# Nanobody substitutions against a Streptomyces dienelactone hydrolase

Target, dienelactone hydrolase from Streptomyces: MSQHVVWSDCHAGSEHSTRRSFVISGSHSTIPGTVWTSNGRSGAVPLVLLGHGGSGHRHSERVLSMADRITSSGCAAVAIDGPFHGERVASPLQPVEYQRRMAAEGIGRVLDRMADDWVAARDLLVGVGTADPTRQAYFGLSLGTRLGLAAARALGPGLRCAVFGKFGIRSTPAIHPGLHAPHRVLNDASAITAPILFHLQWDDEIFPRSGQLQLFDAFVSPDNELLGFAGGHRDTPEHASAMWHEFINRHIA

Starting nanobody, numbered sequentially along the chain: EVQLVESGGGLVQAGGSLRLSCAASGFTSSFLGSGWYRQAPGKQRVVVASIYSAGYIIYANSVKGRFTISRDNAKNTVYLQMNSLKPEDTAVYYCARLYRDGGEIYLSWGQGTQVTVSS

In silico complex, binder last:
Amino acid sequence: MSQHVVWSDCHAGSEHSTRRSFVISGSHSTIPGTVWTSNGRSGAVPLVLLGHGGSGHRHSERVLSMADRITSSGCAAVAIDGPFHGERVASPLQPVEYQRRMAAEGIGRVLDRMADDWVAARDLLVGVGTADPTRQAYFGLSLGTRLGLAAARALGPGLRCAVFGKFGIRSTPAIHPGLHAPHRVLNDASAITAPILFHLQWDDEIFPRSGQLQLFDAFVSPDNELLGFAGGHRDTPEHASAMWHEFINRHIA
Amino acid sequence: EVQLVESGGGLVQAGGSLRLSCAASGFTSSFLGSGWYRQAPGKQRVVVASIYSAGYIIYANSVKGRFTISRDNAKNTVYLQMNSLKPEDTAVYYCARLYRDGGEIYLSWGQGTQVTVSS
């Protein structure tokens, strides 16, 4: 079995960065991805993996904003499309439909596949000299946390920290019951030894606060931080991105 | 396409040792990296050890200090020396190789070799 990597041309990312898309293709799957690097840097740098939310993809506004912040401090950023998102589908799927497809595949298999996809993207970037595998971080909220816990566990001992949030082991009818996997979620979380910053929306109407706090309690690092804001799931304050970046900077060095 | 053949698996008692080999047929592709992965029944495939052309070597915490990954460029082979084996090391072990051939990048996988550690 083999996978083939196809690169796009380099493009400007921002005034201080370059972006380049790639696709890791196999007989049964594709992994569309994008890497951002700081202009003028040579050699391997720390790598931040950027997960997207349920209505998003690897080029969603939050991903692009975080990629810009990450490259401004000299790190590389990478994002891949999640299962049933972005370039893995012909057109964007509504939440009910992508959740139904995840449930039909089986949530355990979806989580395993996404972890494998992140490891493949990380290994590619290490292999080509972009990324230092001993200095990694993960960022992802909501779906980015759901898909990110198994991935962060799989990235191994080079993971220096992660930012999770807006997700927990309890959910509401807005979430397909086939995605409910509290034992898997808690097991994966407890296997991550790196410091965690957890972003909590206090009145989250999709993932109740009690389930988010139970997830937070499962992380074992003594250096975990909880960041709470008023409001519902979609009320994430714009200024929080600086706080996520600052946490990553403290730990990824 | 590079073909990868794993060998060296088998049955061993706890505390014993095995040496896995991953021989690449096909040639002169630029080596970018290789890794050993394992999959226990009903479990996710997970990375065990990785070695990259830039000199990085990474081990999963569960095997650090017991396993050693190495490569022999002349034989186009990557090895995994597994010492102090435990029953929880029981799995099918797969090798993977990231390489450049003709300007393109590929990731190839072997078919796997069974390791069984009896208590």
């Amino acid at each position: 079995m083999s996978q083939h990597v196809v690169w796009s041309d380099c493009h400007a990312g921002s005034e201080h960065s370059t972006r380049r898309s790639f696709v890791i293709s196999g007989s049964h799957s594709t992994i569309p991805g994008t890497v951002w690097t700081s202009n003028g840097r040579s050699g391997a740098v720390p790598l931040v993996l950027l997960g997207h939310g349920g209505s998003g993809h690897r080029h969603s506004e939050r991903v692009l904003s975080m990629a810009d912040r990450i490259t401004s401090s000299g790190c590389a950023a990478v994002a891949i499309d999640g299962p049933f998102h972005g370039e893995r589908v012909a057109s964007p799927l509504q939440p009910v439909e992508y959740q139904r497809r995840m449930a039909a595949e089986g949530i355990g298999r979806v989580l395993d596949r996404m972890a494998d996809d992140w490891v493949a993207a990380r290994d590619l970037l290490v292999g080509v000299g972009t990324a230092d595998p001993t200095r990694q971080a993960y960022f992802g909220l909501s779906l980015g946390t759901r898909l990110g816990l198994a991935a962060a566990r799989a990235l191994g001992p080079g993971l220096r920290c992660a930012v999770f949030g807006k997700f927990g082991i309890r959910s509401t009818p807005a979430i397909h019951p086939g995605l409910h996997a509290p034992h898997r979620v808690l097991n994966d979380a407890s296997a991550i030894t790196a410091p965690i910053l957890f972003h909590l929306q206090w009145d989250d109407e999709i993932f109740p606060r009690s389930g988010q706090l139970q997830l937070f309690d499962a992380f074992v690092s003594p250096d975990n931080e909880l960041l709470g804001f008023a409001g519902g799931h979609r009320d994430t304050p714009e200024h929080a991105s600086a706080m996520w970046h600052e946490f990553i900077n403290r730990h990824i060095a | 396409e590079v073909q990868l053949v794993e060998s060296g698996g088998g049955l061993v008692q706890a505390g014993g040792s095995l040496r896995l080999s991953c021989a690449a047929s096909g040639f002169t592709s630029s080596f970018l990296g290789s890794g050993w992965y394992r999959q226990a029944p009903g479990k996710q495939r997970v990375v065990v050890a990785s070695i990259y052309s830039a000199g990085y070597i990474i081990y999963a915490n569960s095997v650090k200090g017991r396993f050693t990954i190495s490569r022999d460029n002349a034989k186009n082979t990557v090895y995994l020396q597994m010492n102090s084996l435990k029953p929880e090391d029981t799995a099918v072990y797969y090798c993977a190789r990231l390489y450049r051939d003709g300007g393109e990048i590929y990731l190839s996988w072997g078919q796997g070799t069974q390791v069984t550690v009896s208590s």

All structures and binding effects described here were computed, and none was measured.

## Step 1: Y52Q

With Y52Q in the nanobody's CDR2, predicted affinity fell sharply. Y52 had hydrogen-bonded to D123 and rested against V126, both on a target helix. The variant could not be placed reliably on the target, suggesting that glutamine's polar tip could not make up for the missing ring. The starting sequence remained the working design.

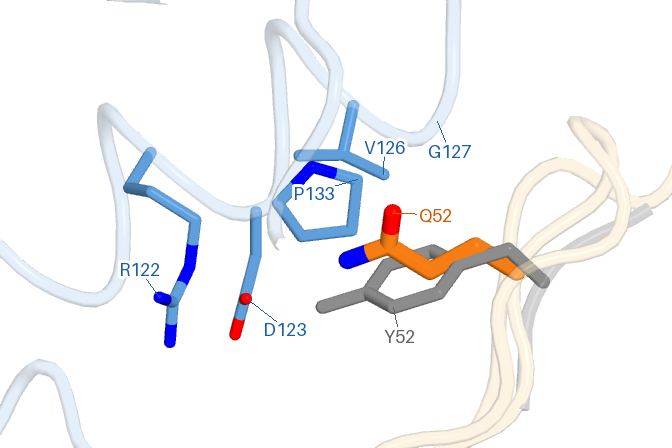
Y52Q overlaid on the earlier pose, with the old side chain gray, the new one orange, and target residues including D123 and V126 blue. Throughout, dashed lines are the polar contacts of just the one model drawn; only those that persist from model to model count as bonds in the text.

## Step 2: I58L

The CDR2 substitution I58L strengthened the modelled interaction and entered the working design. Isoleucine had touched target loop residues P133 and P157, whereas leucine kept only P133, and binder E1 lost contact with target S2. Moving the side-chain branch outward may have eased the fit, but the contacts did not explain the gain.

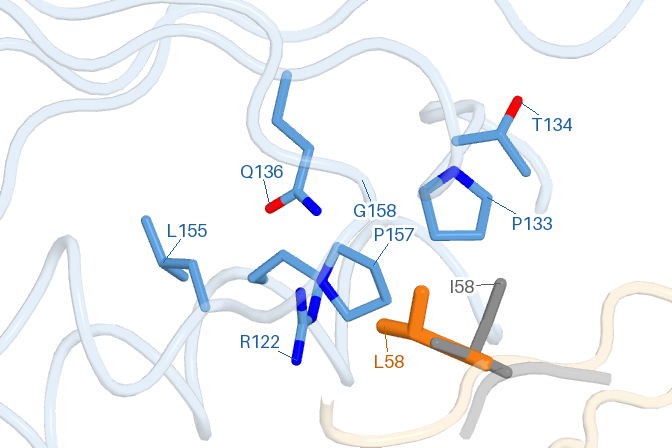
I58L beside target P133, T134 and P157.

## Step 3: Y59W and Y106V

Pairing Y59W in CDR2 with Y106V in CDR3 left predicted affinity about the same, and neither was kept. Both aromatics at position 59 only grazed target P157, and valine lay against target H4 as tyrosine had. Binder Y52 stopped packing against target D123. Position 106 appeared able to manage without a ring.

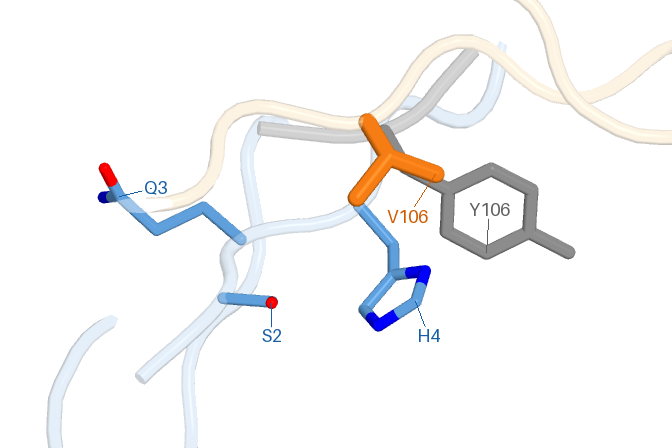
Y106V next to target S2, Q3 and H4.

## Step 4: I105L

I105L, in CDR3, scored far below the working design and was dropped. Both residues made a backbone hydrogen bond with V5 on a target strand and packed against it. Leucine, however, gave up target L124 for W7 and V128. Isoleucine's β-branched shape may have been better suited to bridging strand and helix, despite the similar hydrophobicity.

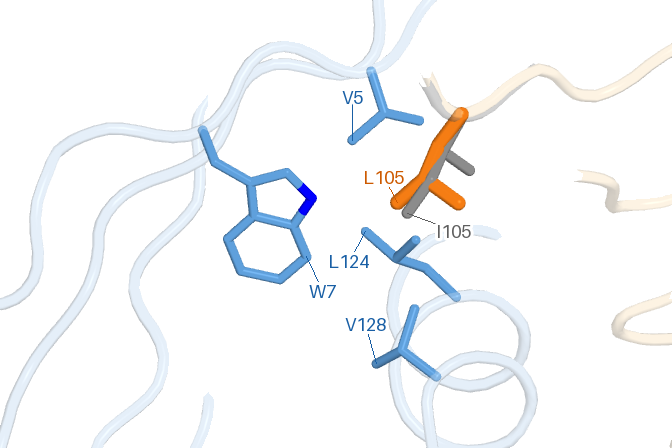
I105L among target V5, W7, L124 and V128.

## Step 5: L32F and Y52G

When L32F in CDR1 accompanied Y52G in CDR2, the modelled interaction became much weaker, and both were discarded. L32 had sat against target G127, while Y52 had engaged target D123 and V126. No dependable binding arrangement emerged. Glycine removed the ring and its hydroxyl, and phenylalanine may have crowded the helix, but their effects could not be separated.

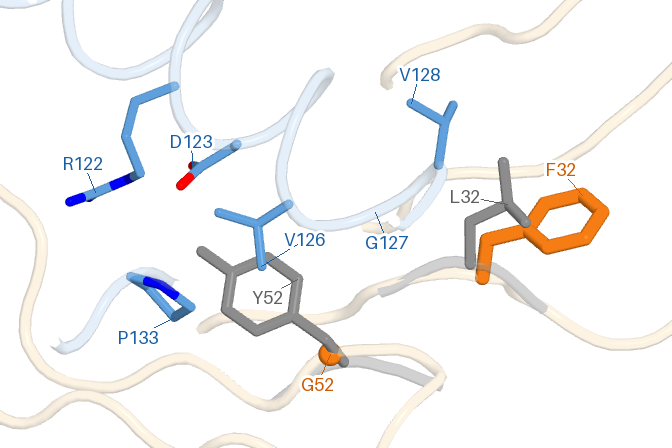
Y52G and L32F overlaid on the earlier pose, near target D123, V126 and G127.

## Step 6: E104D and Y106F

The CDR3 pair E104D and Y106F scored about level with the working design and was not adopted. The shorter aspartate preserved glutamate's hydrogen bond and packing with target H4, and phenylalanine still leaned on that histidine. These conservative changes apparently left the local chemistry intact.

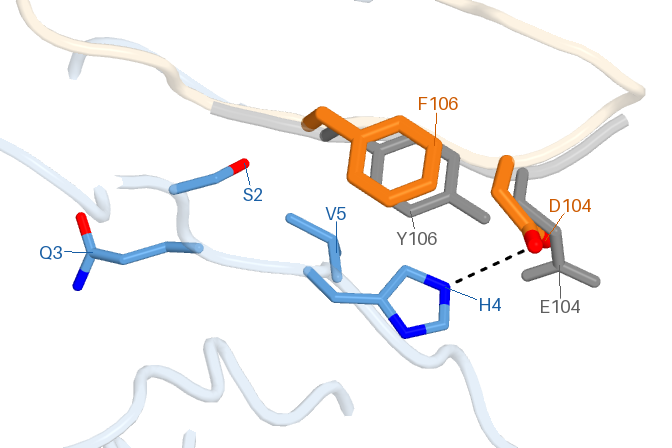
Y106F and E104D along target residues S2 to V5.

## Step 7: I105L and L107V

Predicted affinity fell steeply with I105L and L107V together in CDR3, so the working design stood. The original residues had formed backbone hydrogen bonds with target V5 and Q3, respectively, pairing the loop with the target strand. The variant's placement was uncertain. I105L had already been damaging alone, so valine's share remained unknown.

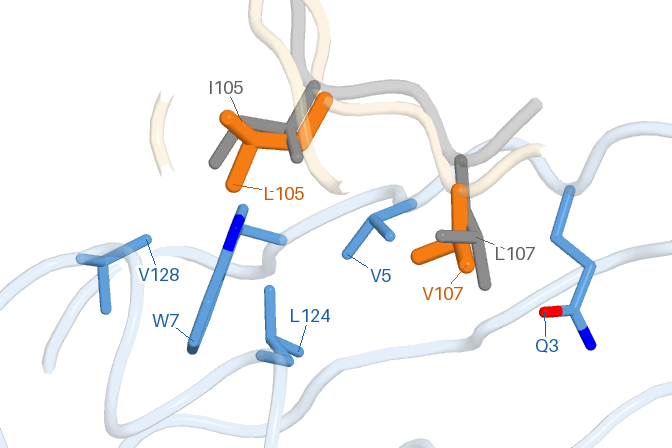
I105L and L107V with target Q3, V5 and L124.

## Step 8: S34A and E104T

Combining S34A in CDR1 with E104T in CDR3 raised predicted affinity, and both were carried forward. Position 34 had no consistent target contact before or after. Threonine gave up glutamate's hydrogen bond to target H4 and only brushed H4 and V5.

Elsewhere, binder Q44 gained a hydrogen bond to the target A150 backbone, and binder R45 formed a salt bridge with target D116. Binder Y52 traded packing against target D123 for P133, while binder L107 lost its packing against target Q3. A small repositioning that engaged the framework could explain the gain, though neither substitution could be credited alone.

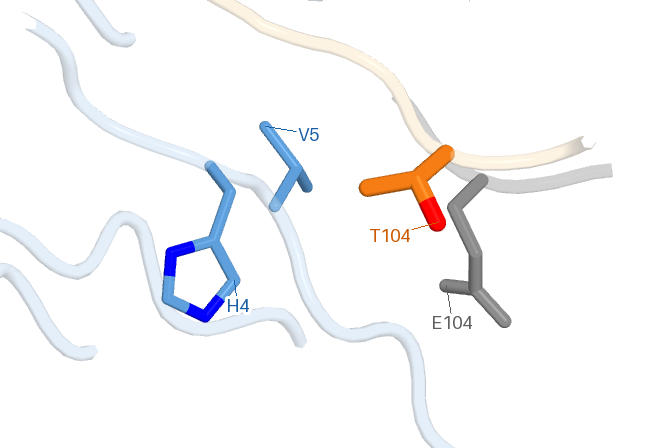
E104T beside target H4 and V5.

## Step 9: L32H

L32H in CDR1 greatly weakened the modelled interaction and was rejected. Leucine had covered target G127, where the absence of a side chain leaves the helix backbone accessible. Histidine gave no trustworthy complex. Like the earlier phenylalanine, it introduced a rigid ring, which may have suited this close approach less well than an aliphatic chain.

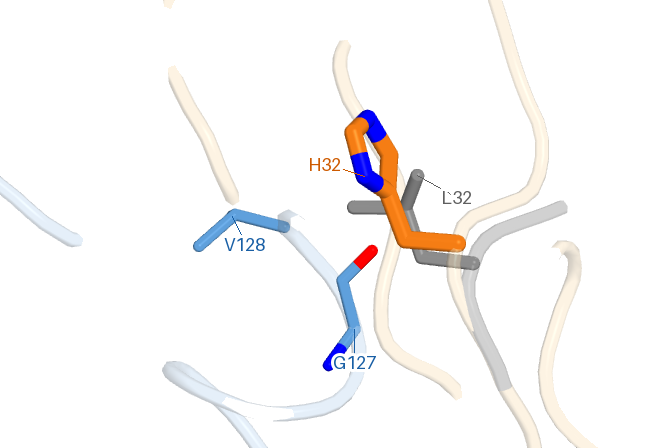
L32H near target G127 and V128.

## Step 10: L107Y

With L107Y in CDR3, predicted affinity rose, and the variant became the working design. Tyrosine retained leucine's backbone hydrogen bond with target Q3 and its contact with target A120, then added packing and a hydrogen bond to target D123. Its longer reach and hydroxyl probably helped tie CDR3 to the helix while the backbone held the strand.

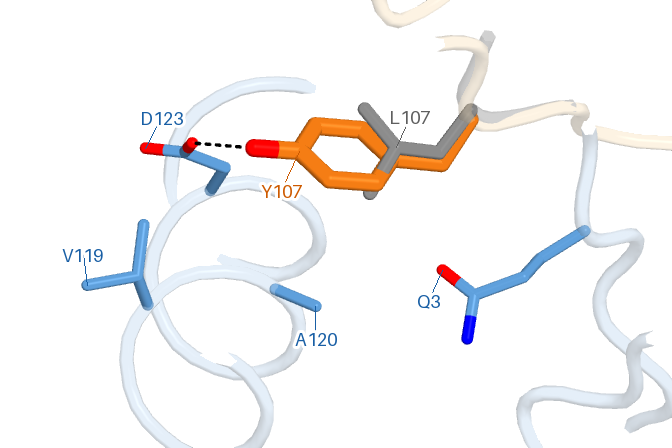
L107Y among target Q3, V119, A120 and D123.

## Step 11: Y106F

On its own, Y106F in CDR3 left the modelled interaction essentially unchanged, and tyrosine stayed. Either ring rested against target H4. The hydroxyl therefore seemed dispensable here, consistent with the earlier pairs in which valine or phenylalanine had maintained that contact.

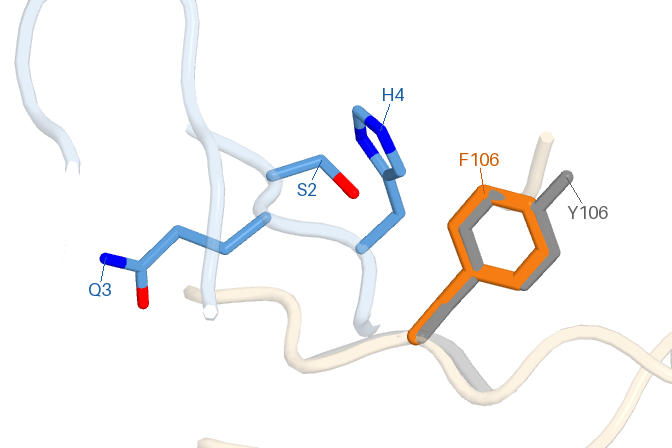
Y106F alongside target S2, Q3 and H4.

## Step 12: T104F and S108R

The variant carrying T104F and S108R in CDR3 scored far below the working design and was set aside. Phenylalanine only skimmed target V5. Arginine still touched target S2 but lacked serine's hydrogen bond to it. Binder Y107 gained packing against target Q3, while binder E1 and Q44 lost theirs against target S2 and A150. The missing bond or the added bulk at either position may have been responsible.

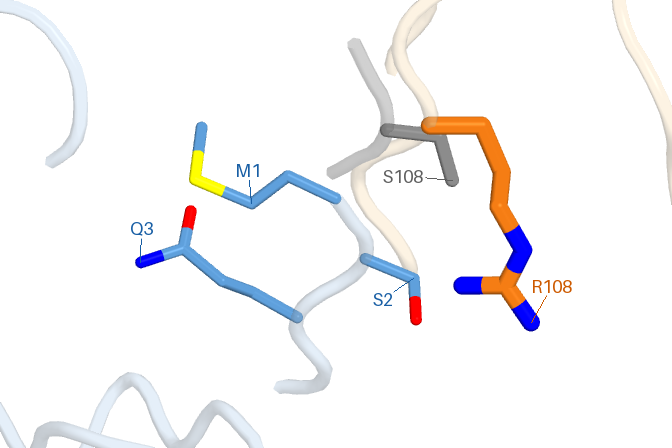
S108R beside target M1, S2 and Q3.

## Step 13: Y59W and R100I

Y59W in CDR2 with R100I in CDR3 brought a large fall in predicted affinity, and neither was retained. Position 59 still grazed target P157, while position 100 lost its faint contact with target V128. Binder L58, which by then reached P157, lost that contact. The tolerance of Y59W in step 3 hinted at R100I without isolating it, and these modest contact changes did not readily explain the size of the fall.

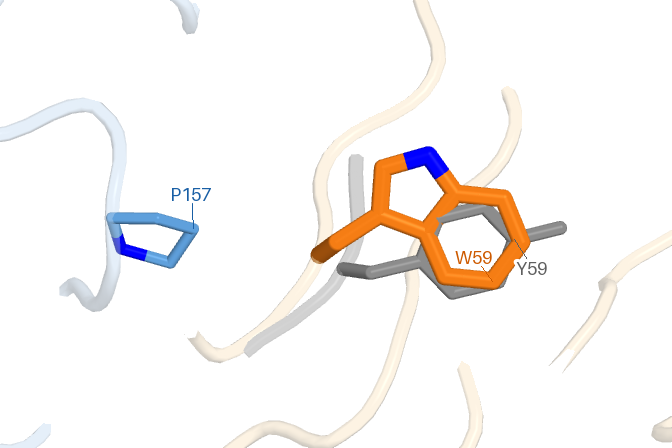
Y59W near target P157.

## Step 14: L58S and S108L

The modelled interaction grew far weaker with L58S in CDR2 and S108L in CDR3, and the pair was dropped. L58 had nestled against target P133, T134 and P157, but the small, polar serine scarcely reached P157. L108 touched target S2 without the former hydrogen bond.

Binder Q44 also let go of target A150, and binder E1 of target S2. Binder Y107 gained contact with target I24 and hydrogen bonds to the target backbone at A120 and L124, which apparently did not compensate. Either substitution could have driven the loss.

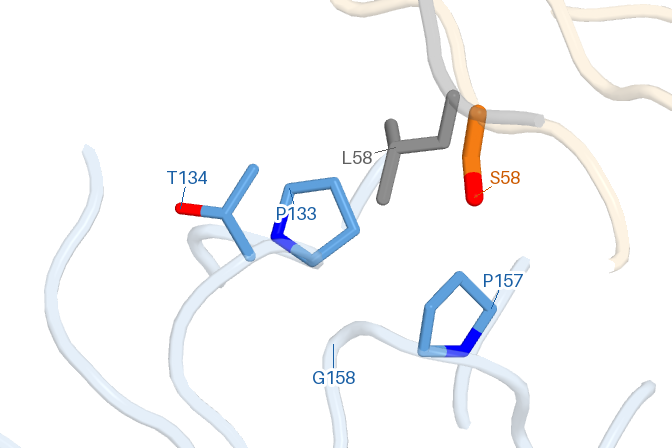
L58S facing target P133, T134 and P157.

## Step 15: Y107N

Y107N in CDR3 lowered predicted affinity sharply, so tyrosine was kept. Asparagine preserved the backbone hydrogen bond with target Q3 but lost the contacts with target A120 and D123. Binder E1, Q44 and L98 also stopped packing against target S2, A150 and L124, respectively. A short polar side chain seemed unable to reach the helix, which both leucine and tyrosine had done.

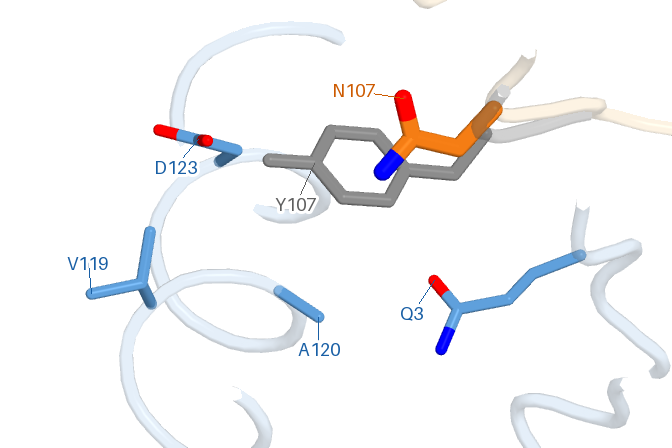
Y107N with target Q3, A120 and D123.

## Step 16: T104I and I105N

Together, T104I and I105N in CDR3 scored far below the working design and were discarded. T104 had made only glancing contact, whereas I105 had lain against target V5 and L124. The variant had no reliably modelled position. Placing an amide between those hydrophobic residues was a plausible cause, although a contribution from T104I could not be excluded.

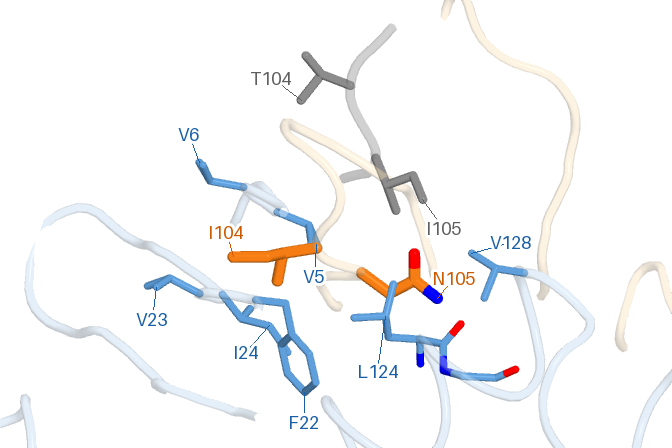
I105N and T104I overlaid on the earlier pose, near target V5, I24, L124 and V128.

## Step 17: L58M and L98I

Predicted affinity fell with L58M in CDR2 and L98I in CDR3, and both leucines stayed. Methionine held on to target T134 and P157 but lost P133, while I98 touched target L124 just as leucine had. Losing the proline contact may have mattered, but so might the altered branching at position 98.

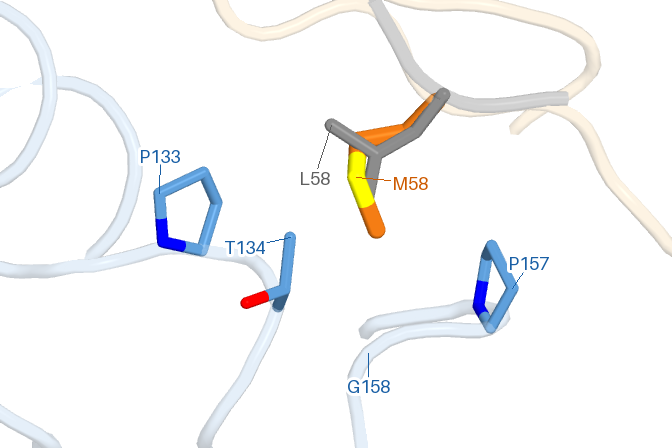
L58M beside target P133, T134 and P157.

## The final design and what the predictions favored

The best design carried S34A, I58L, E104T and L107Y. It scored far above the starting nanobody, and its interface was predicted with confidence.

Final sequence: EVQLVESGGGLVQAGGSLRLSCAASGFTSSFLGAGWYRQAPGKQRVVVASIYSAGYILYANSVKGRFTISRDNAKNTVYLQMNSLKPEDTAVYYCARLYRDGGTIYYSWGQGTQVTVSS

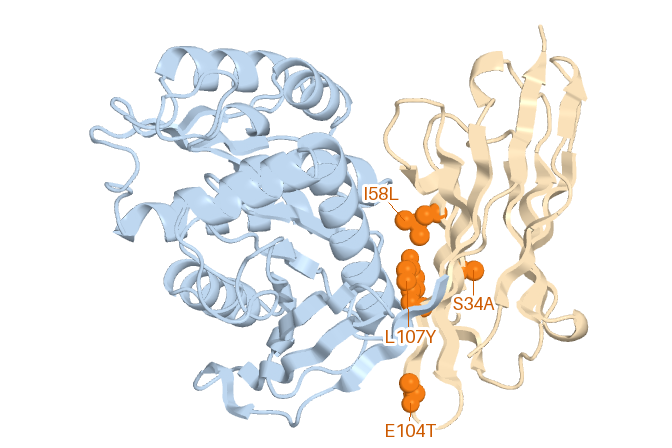
The final complex, with the target pale blue, the binder pale orange and the side chains that differ from the start as orange spheres.

The predictions favored a binder that paired with the target's N-terminal strand while gripping the neighboring helix. Binder I105, Y107 and W109 made backbone hydrogen bonds with target V5, Q3 and M1. Isoleucine was preferred at 105, bridging target V5 and L124, and tyrosine at 107, reaching target A120 and D123. Binder Y37 and Y52 also hydrogen-bonded to D123, surrounding that acid with tyrosines.

Around this core, the models favored leucine at binder 32 against target G127, leucine at 58 against the target's loop prolines, and probably a small hydrogen-bonding residue at 108. Binder A34 and T104 were favored as a pair, accompanied by polar framework contacts from Q44 and R45. Position 106 accepted tyrosine, phenylalanine or valine.

The predictions argued against shortening the tyrosines at 52 or 107, putting a ring at 32, or changing the shape or polarity of I105. More tentatively, since those changes came only in pairs, they disfavored a small polar residue at 58 and a bulky one at 108.